# Antibody Fv variants against an XRE-family transcriptional regulator

The target is a Bacillaceae transcriptional regulator containing an XRE-family helix-turn-helix domain.

Target sequence: MNNLGERIKRIRLSKDISTEQLAILAGVNQSTISRIESNVRSTTIETLFKICEALEVTIVDLFEDNKNLPPDLLNLIITAKKLSPQQRKKITEMIESFIN

Starting Fv, numbered sequentially along the heavy (H:) and light (L:) chains: VH: QVQLKESGPGLVAPSQSLSITCTVSGFSLTSESVHWVRQPPGKGLEWLGMMRGNGSTGYNSALKSRLSISKDNSKSQVFLKMNSLQTDDTAMYYCASLLIEDRGRREYWGQGTSVTVSS VL: DIVMTQSPSSLAMSVGQKVTMNCKSSQSLLDKDDGINYLAWYQQKPGQSPKLLIYFASNRESGVPDRFIGSGSGTDFTLTISSVEAEDLADYFCQQKYGTTRTFGGGTKVEIK

Modelled complex:
């Protein structure tokens, strides 16, 4: 299973988007993009949503190579929007542990 | 099968507005970007702008004040509008998209539509 | 926007000769974080739509013959046709994809004598 950072980089490259472009589109620093692509644990779920919106993918696309995710996984993401930033950070760590 | 096809008015008077439609098939406008490019007769290519899957746009900075790009996802159509036409806006107008296929990526272009700005 | 300058504006070659054309950008197209040059080359045959030949400065698009070779980095890029064929009669354009906009070079017309 590829890590989330590597998945983000692959999607970005497939769309001809430089790290500078993605940073501008997502409203973050360019160094933030580089850091996330090398280690997604260094970011929040809010930042991941910004990146996904800028790449024109859903957060769900980051976890699987196809779009047929179970409904309960989709519900988890919807529920995560209701969480505090601190709680979302813990969800990010859990997601990373499944990838590595 | 991926296709892009432009349709436009052909002939437009100066100072009027241009409206061109790019109709796409074989992919969804909600997840893929579409670019607009023009080429005056006997001259080079000029990028005009793009419509992203999320609805945001980008424009050529020299033309930004006259351009508007919009879309209708349900009709698979992207629209280019250009105001205050002049004779030097006479060109072939193309739409294009970069798509991800099973064996990687491929860029698709429409055949173009000719627009002449003349009185 | 990033300015792209191509040279020469035109050239004529016999079948089998090596064709070299250049593209220079007003700023670096090298992304320091991923090591990729965001430069593409397009071919446009008479009466046809442009066709992508090379992406990321040196990667051939699917179906593009091996004779098309992209090279260079930073601000200076080259498209080489190692042994030109009659079907290579076309205009060739470079395009920067580094910024949030896109910019084409002015083009190089390749004629076959």
């Amino acid at each position: 299973m590829n890590n989330l950072g590597e998945r983000i980089k692959r999607i970005r490259l497939s769309k001809d988007i430089s790290t500078e472009q993605l940073a501008i589109l997502a409203g973050v620093n360019q160094s933030t993009i580089s850091r996330i692509e090398s280690n997604v644990r260094s970011t929040t779920i809010e930042t991941l949503f910004k990146i996904c919106e800028a790449l024109e993918v859903t957060i769900v696309d980051l976890f699987e190579d196809n779009k047929n995710l179970p409904p309960d996984l989709l519900n988890l993401i919807i529920t995560a929007k209701k969480l505090s930033p601190q709680q979302r950070k813990k969800i990010t760590e859990m997601i990373e542990s499944f990838i590595n | 099968q991926v296709q892009l096809k432009e349709s436009g008015p052909g002939l437009v008077a100066p100072s009027q507005s241009l409206s061109i439609t790019c109709t796409v098939s074989g992919f969804s406008l909600t997840s893929e970007s579409v670019h607009w490019v023009r080429q005056p007769p006997g001259k080079g290519l000029e990028w005009l702008g793009m419509m992203r899957g999320n609805g945001s746009t980008g424009y050529n900075s020299a033309l930004k004040s006259r351009l508007s790009i919009s879309k209708d996802n349900s009709k698979s159509q992207v629209f280019l509008k250009m105001n205050s036409l002049q004779t030097d806006d006479t060109a072939m107008y193309y739409c294009a998209s970069l798509l991800i296929e099973d064996r990687g990526r491929r860029e698709y272009w429409g055949q173009g539509t000719s627009v002449t700005v003349s009185s | 926007d990033i300015v792209m300058t191509q040279s020469p504006s035109s050239l004529a070659m016999s079948v089998g000769q090596k064709v070299t054309m250049n593209c220079k950008s007003s700023q670096s197209l090298l992304d320091k974080d991923d090591g990729i040059n965001y430069l593409a080359w397009y071919q446009q045959k008479p009466g046809q739509s442009p066709k992508l030949l090379i992406y990321f400065a040196s990667n051939r698009e699917s179906g593009v013959p091996d004779r098309f070779i992209g090279s260079g980095s930073g601000t200076d890029f080259t498209l080489t046709i190692s042994s030109v064929e009659a079907e290579d009669l076309a205009d060739y354009f470079c395009q920067q994809k580094y910024g949030t906009t896109r910019t084409f070079g002015g083009g190089t017309k390749v004629e076959i004598k």

All structures and binding effects described here are computed predictions, and none is an experimental finding.

## L:Y38M

L:Y38 in CDR-L1 lies against target D16, I17 and S18 and hydrogen-bonds to R12 and the I17 backbone. For the L:Y38M variant, the predicted binding affinity declines, so the starting design remains the reference.

Methionine covers the same loop but makes neither hydrogen bond. L:D31 gains a salt bridge to target R12, while backbone bonds to K15 and Q21 disappear. Covering this loop is apparently not enough without tyrosine's polar contacts.

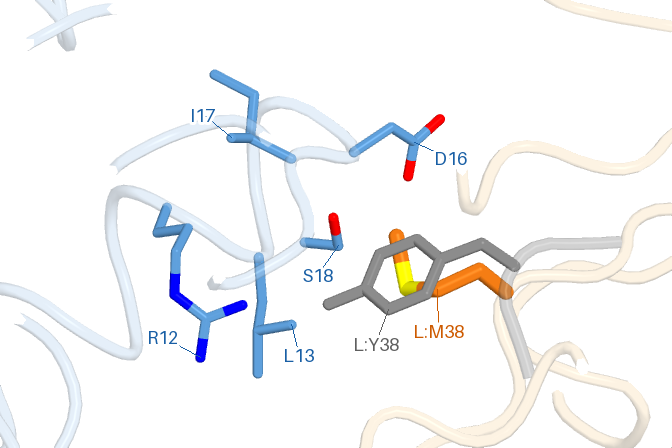
L:Y38M beside target R12 and D16 to S18, with the old side chain gray, the new one orange and target residues blue. The close-ups each come from a single predicted structure, whose polar contacts are dashed; the text counts only contacts that most of the models share.

## L:D31Y/L:Y98S

L:D31 in CDR-L1 hydrogen-bonds to the side chain and backbone of target T19. L:Y98 in CDR-L3 rests against target S18 and E20, bonding to E20 and, through its backbone, to S18 and Q21. Once L:D31Y/L:Y98S is introduced, the predicted interaction weakens sharply.

The variant cannot be placed reliably and is dropped. A bulky ring may crowd T19, or serine may be too short to cover E20.

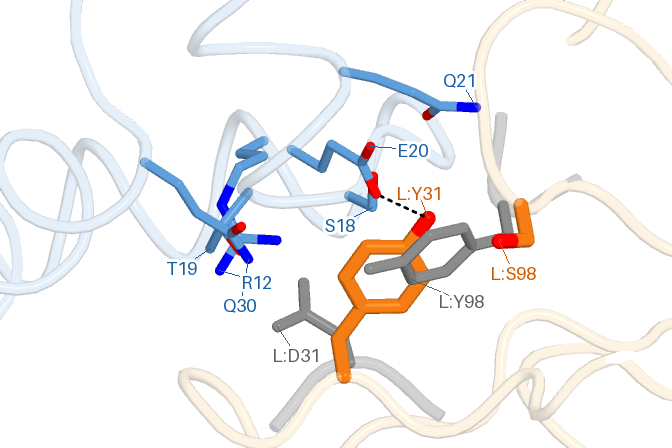
L:D31Y/L:Y98S near target R12, S18 to Q21 and Q30.

## H:R105G/L:G99R

H:R105 in CDR-H3 forms a salt bridge with target D16, and the backbone of L:G99 in CDR-L3 bonds to target Q21. Following H:R105G/L:G99R, the Fv is predicted to bind much more weakly, and the reference stands.

No dependable pose emerges. Glycine cannot pair with D16, which is a plausible cause, but the effects of the two mutations cannot be separated.

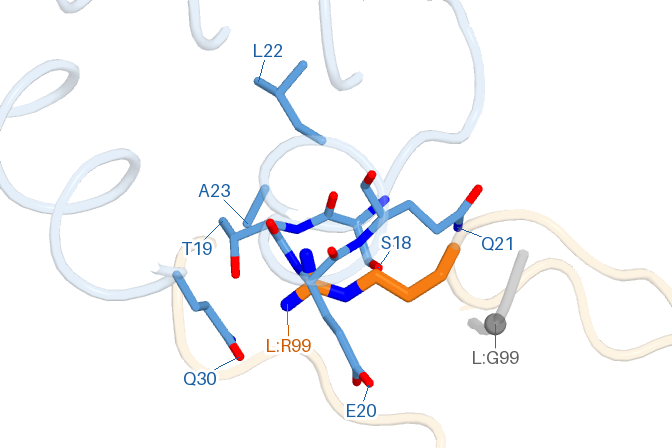
L:G99R overlaid on the reference pose, near target S18 to A23 and Q30.

## H:L98I/L:Y38A

H:L98 in CDR-H3 sits against target K15 and D16, next to the stretch that L:Y38 covers. Predicted binding strength for H:L98I/L:Y38A is far lower than for the reference, and neither mutation is kept.

The binding mode is uncertain. Alanine removes both the ring and the hydroxyl of L:Y38, probably a bigger disturbance than the altered branching of isoleucine.

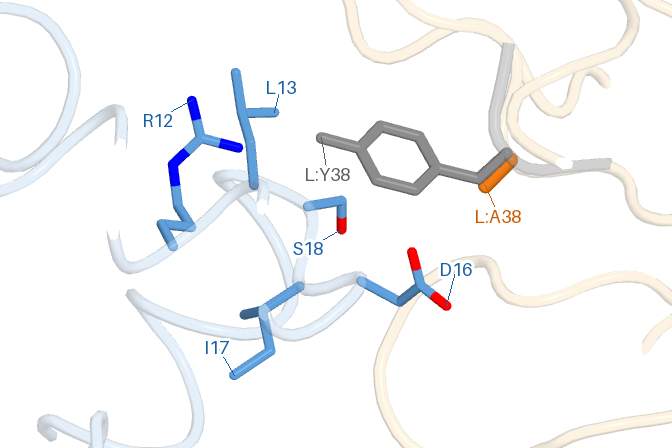
L:Y38A overlaid on the reference pose, near target R12, L13 and D16 to S18.

## H:N54H/H:L99V/L:D33N

H:N54 in CDR-H2 touches target E56, while H:L99 in CDR-H3 has no consistent partner. L:D33 in CDR-L1 hydrogen-bonds to target T19, Q30 and S34. The H:N54H/H:L99V/L:D33N variant shows better predicted binding and becomes the reference.

H:H54 still touches target E56, now bonding to it through its own backbone and also to the backbone of E53. H:V99 makes no lasting contact. L:N33 stays against target T19 and S34 but bonds only to T19. Elsewhere, H:R105 settles against target S14, and H:E107 no longer sits close to the like-charged D16. Added bonding in CDR-H2 and less negative charge facing acidic residues could both help, though no single mutation can be credited.

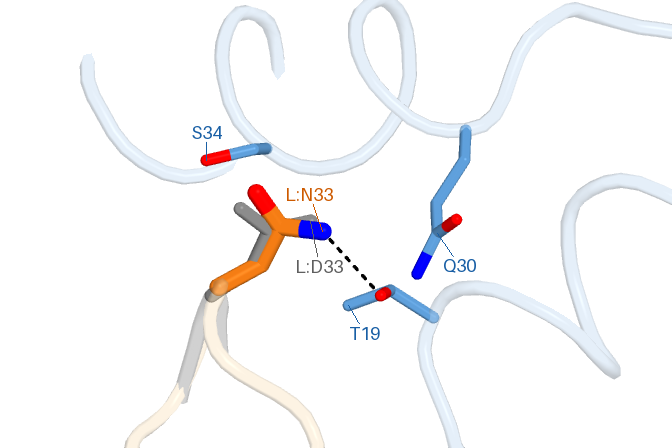
L:D33N with target T19, Q30 and S34.

## H:L98H/L:Y38I

H:L98 contacts target K15 and D16, and L:Y38 spans D16 to S18 while bonding to R12. For the H:L98H/L:Y38I variant, the predicted affinity declines steeply, leaving the reference unchanged.

The model finds no convincing complex. Isoleucine cannot supply tyrosine's side-chain hydrogen bonds, and a polar histidine may fit the leucine's site poorly.

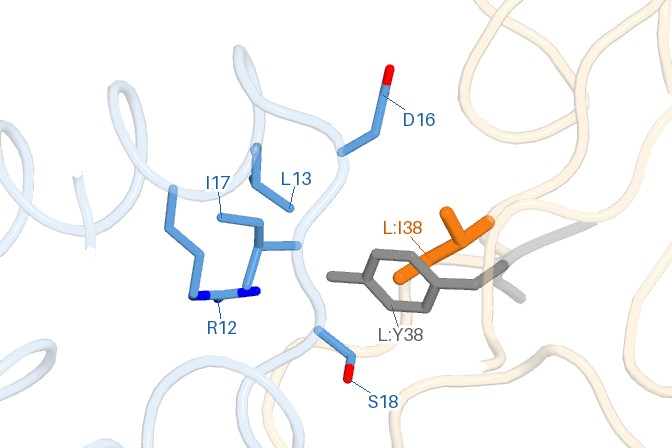
L:Y38I near target R12, L13 and D16 to S18.

## H:L98E/L:D31Q

These mutations replace the leucine against target K15 and D16 and the aspartate that holds target T19. Once H:L98E/L:D31Q is introduced, the modelled interaction weakens greatly, and the pair is discarded.

Its placement is unresolved. Glutamate would bring negative charge close to D16, and glutamine may be too long to reproduce the bonds to T19.

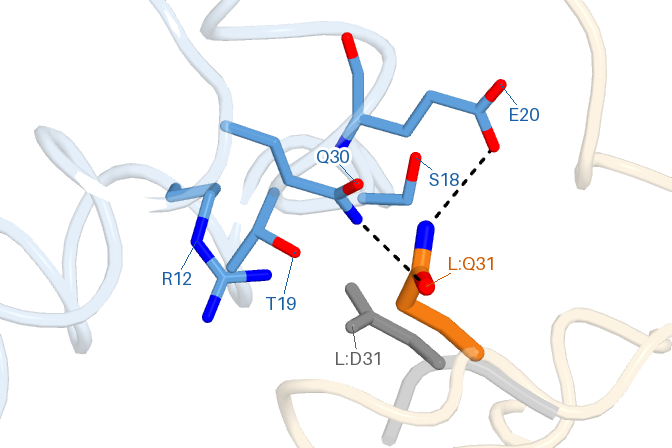
L:D31Q near target R12, S18 to E20 and Q30.

## H:R52Y/H:H54N/L:Y38F

H:R52 in CDR-H2 leans on target L25, H:H54 bonds to E53 and E56, and L:Y38 bonds to R12 and I17. Following H:R52Y/H:H54N/L:Y38F, the Fv is expected to bind more weakly, so the reference is retained.

H:Y52 still touches target L25, and H:N54 keeps E56 but loses E53. L:F38 behaves like the earlier methionine, covering the loop without hydrogen bonds. Again L:D31 pairs with target R12 and L:K97 loses its backbone bond to Q21. The resemblance suggests that the tyrosine hydroxyl matters, although the heavy-chain mutations may contribute.

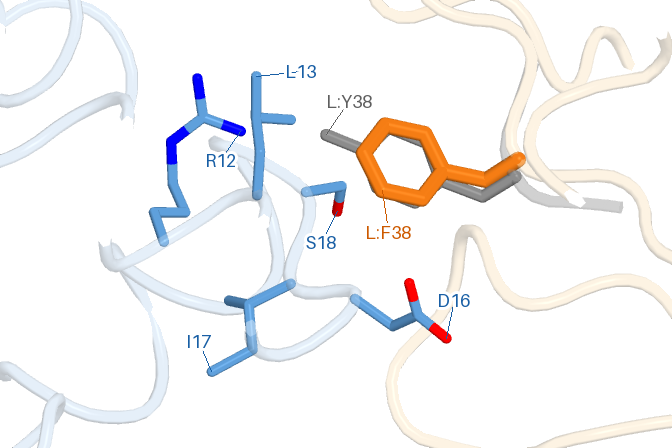
L:Y38F near target R12, L13 and D16 to S18.

## L:G99K

L:G99 contacts the target only through its backbone bond to Q21. Predicted binding strength for L:G99K is higher than for the reference, and this variant takes its place.

The lysine lies along target E20 and forms a salt bridge with it. That pairing likely outweighs the loss of the Q21 bond, the loss of L:T100's contact with target I24, and the return of H:E107 toward D16. Since a long basic side chain fits here, the earlier H:R105G/L:G99R result may owe more to H:R105G.

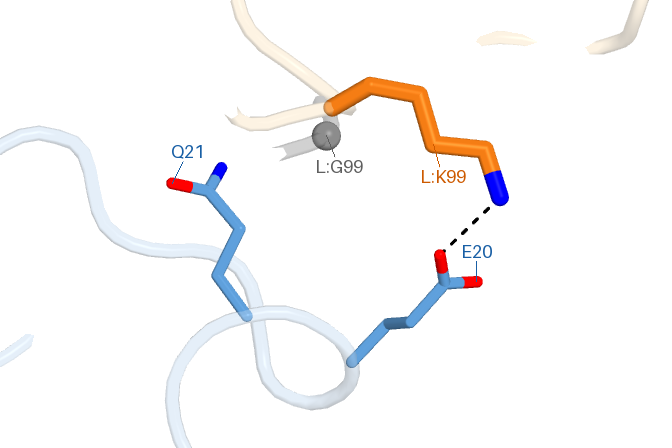
L:G99K with target E20 and Q21.

## H:S31T/L:Y98P

H:S31 in CDR-H1 now only grazes target K15 and E56, whereas L:Y98 engages S18, E20 and Q21. The H:S31T/L:Y98P variant shows much poorer predicted binding and is set aside.

H:T31 is as peripheral as the serine. L:P98 retains only the backbone bond to target S18. L:K99 picks up a backbone bond to Q21, but H:R105 loses one to the L13 backbone. Losing the tyrosine's contacts with S18 and E20 is the likelier cause, consistent with the variant containing L:Y98S.

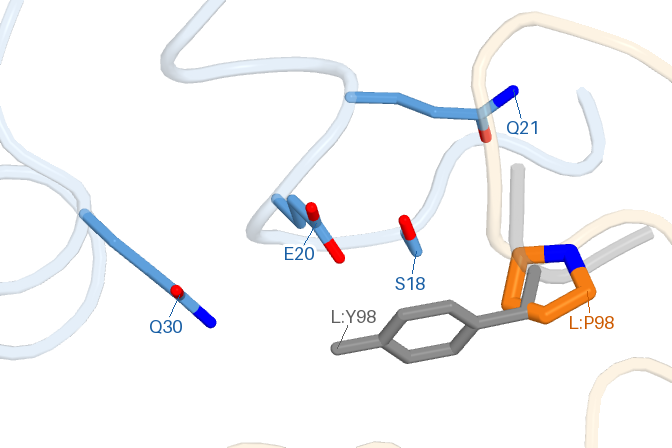
L:Y98P near target S18, E20, Q21 and Q30.

## H:E101L

H:E101 in CDR-H3 makes no persistent contact with the target. For the H:E101L variant, the predicted affinity holds about steady, and the reference keeps its glutamate.

Leucine finds no partner either, and the only addition is a contact between H:H54 and target E53. This position probably lies too far from the target for its chemistry to matter much.

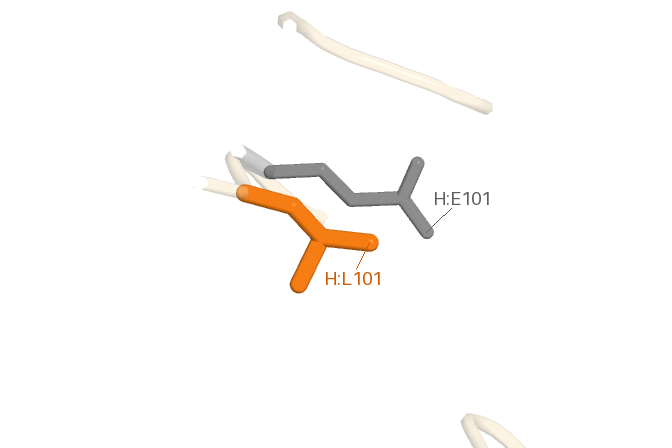
H:E101L, with no target residue near enough to be drawn.

## L:D34N

L:D34 in CDR-L1 forms a salt bridge with target R12. Once L:D34N is introduced, the predicted interaction weakens drastically, so the aspartate stays.

No trustworthy pose remains. Asparagine keeps the size of aspartate but lacks its charge, which points to the R12 salt bridge as an anchor. The same substitution was accommodated next door at L:33, where the partners are uncharged.

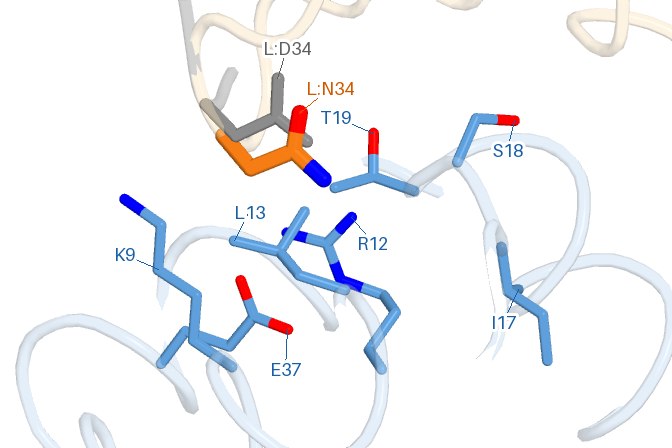
L:D34N overlaid on the reference pose, near target K9, R12, L13, I17 to T19 and E37.

## H:R105T/L:R102Y

H:R105 pairs with target D16, rests on S14 and bonds to the L13 backbone. L:R102 in CDR-L3 only brushes target D16. Following H:R105T/L:R102Y, the Fv is predicted to bind far more weakly, and neither mutation carries forward.

H:T105 touches target S14 and bonds to its backbone but no longer reaches D16 or L13, and H:I100 loses S14. L:Y102 bonds to target Q21, which L:T100 also touches. These gains apparently cannot offset the removal of two positive charges near D16.

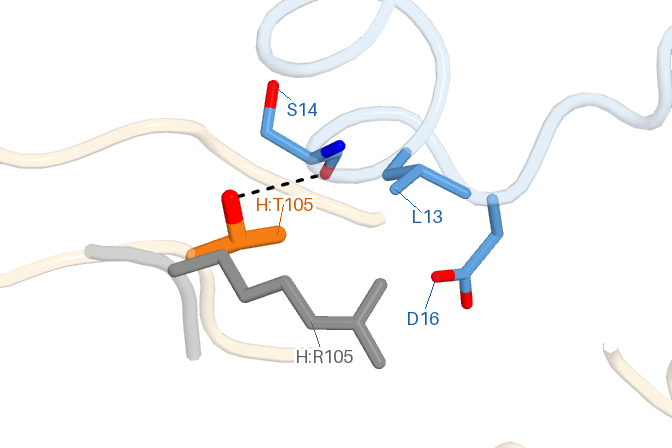
H:R105T with target L13, S14 and D16.

## H:S56L/H:G58F

Neither H:S56 nor H:G58 in CDR-H2 engages the target consistently. Computed binding strength for H:S56L/H:G58F is higher than for the reference, making this variant the new reference.

H:F58 settles against target L25, which H:L56 just skims. H:R52 gains a salt bridge with target E56 and a bond to the A54 backbone, and H:E107 again moves clear of D16. The larger nonpolar side chains probably shield L25 and may steer the arginine toward E56. Phenylalanine makes the clearer contact, but it is not tested alone.

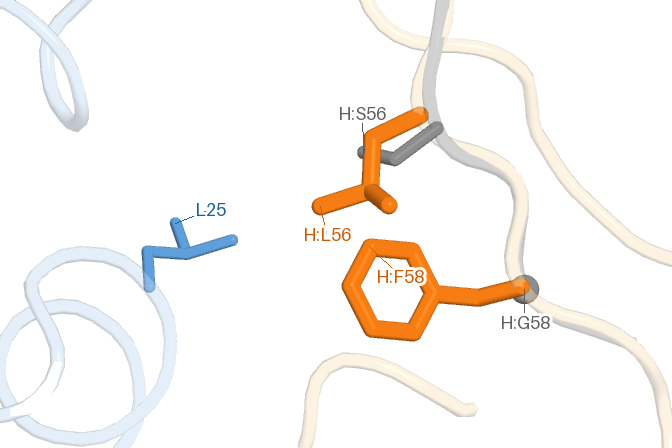
H:S56L/H:G58F beside target L25.

## H:G53K/H:R105L/L:N33L

The backbone of H:G53 in CDR-H2 bonds to target E56. H:R105 holds target L13, S14 and D16, and L:N33 bonds to T19 and touches S34. The H:G53K/H:R105L/L:N33L variant shows far poorer predicted binding and is not adopted.

Its orientation on the target is uncertain. Both leucines replace polar side chains with ones that cannot hydrogen-bond, and lysine may distort the glycine's turn. Any of these could be responsible.

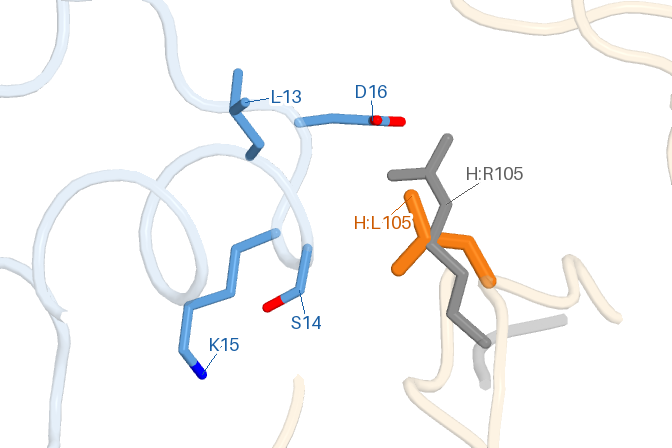
H:R105L overlaid on the reference pose, near target L13 to D16.

## L:Y38K

L:Y38 still covers target D16 to S18 and bonds to R12 and the I17 backbone. For the L:Y38K variant, the predicted affinity declines sharply, and the reference keeps its tyrosine.

Lysine retains only the contact with target S18 and puts a positive charge beside R12. L:R102 gains a bond to the D16 backbone, but H:R105 loses its bond to S14 and L:Y98 no longer rests against S18. Like every other replacement here, lysine lacks the phenolic hydroxyl, and charge repulsion likely compounds that loss.

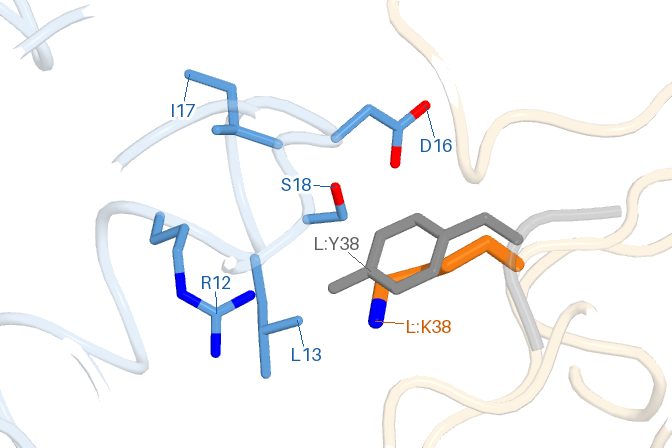
L:Y38K near target R12, L13 and D16 to S18.

## The resulting design

The best design carries H:N54H/H:S56L/H:G58F/H:L99V/L:D33N/L:G99K. It is predicted to bind far better than the starting Fv, with a confidently modelled interface.

Final sequence: VH: QVQLKESGPGLVAPSQSLSITCTVSGFSLTSESVHWVRQPPGKGLEWLGMMRGHGLTFYNSALKSRLSISKDNSKSQVFLKMNSLQTDDTAMYYCASLVIEDRGRREYWGQGTSVTVSS VL: DIVMTQSPSSLAMSVGQKVTMNCKSSQSLLDKNDGINYLAWYQQKPGQSPKLLIYFASNRESGVPDRFIGSGSGTDFTLTISSVEAEDLADYFCQQKYKTTRTFGGGTKVEIK

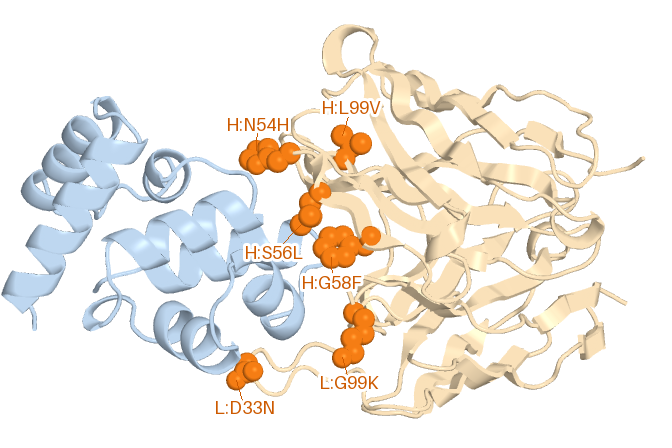
The whole complex, with the target pale blue, the Fv pale orange and side chains that differ from the start as orange spheres.

## What the predictions favor

The interface centers on target R12 to Q21, and the predictions favor matching its charges: aspartate at L:34 for R12, arginine at H:105 and lysine at L:97 for D16, and lysine at L:99 for E20. They also favor tyrosine at L:38, where it both covers the loop and hydrogen-bonds. Evidence for tyrosine at L:98, leucine at H:98, aspartate at L:31 and arginine at H:105 comes only from combined mutations. L:K97 is untested, as are L:I36 and L:F56 on target L13 and H:I100 on S14.

Around this core, the favored design has a small polar residue at L:33 for target T19 and large nonpolar residues at H:56 and H:58 near L25. H:R52, H:G53 and H:H54 hold target E56.

The predictions argue against neutralizing L:D34, replacing either tyrosine, placing positive charge at L:38 beside target R12, or removing it near D16. They leave the most room for improvement at glycines and small residues bordering the interface, where a new side chain can reach a partner such as target E20 or L25.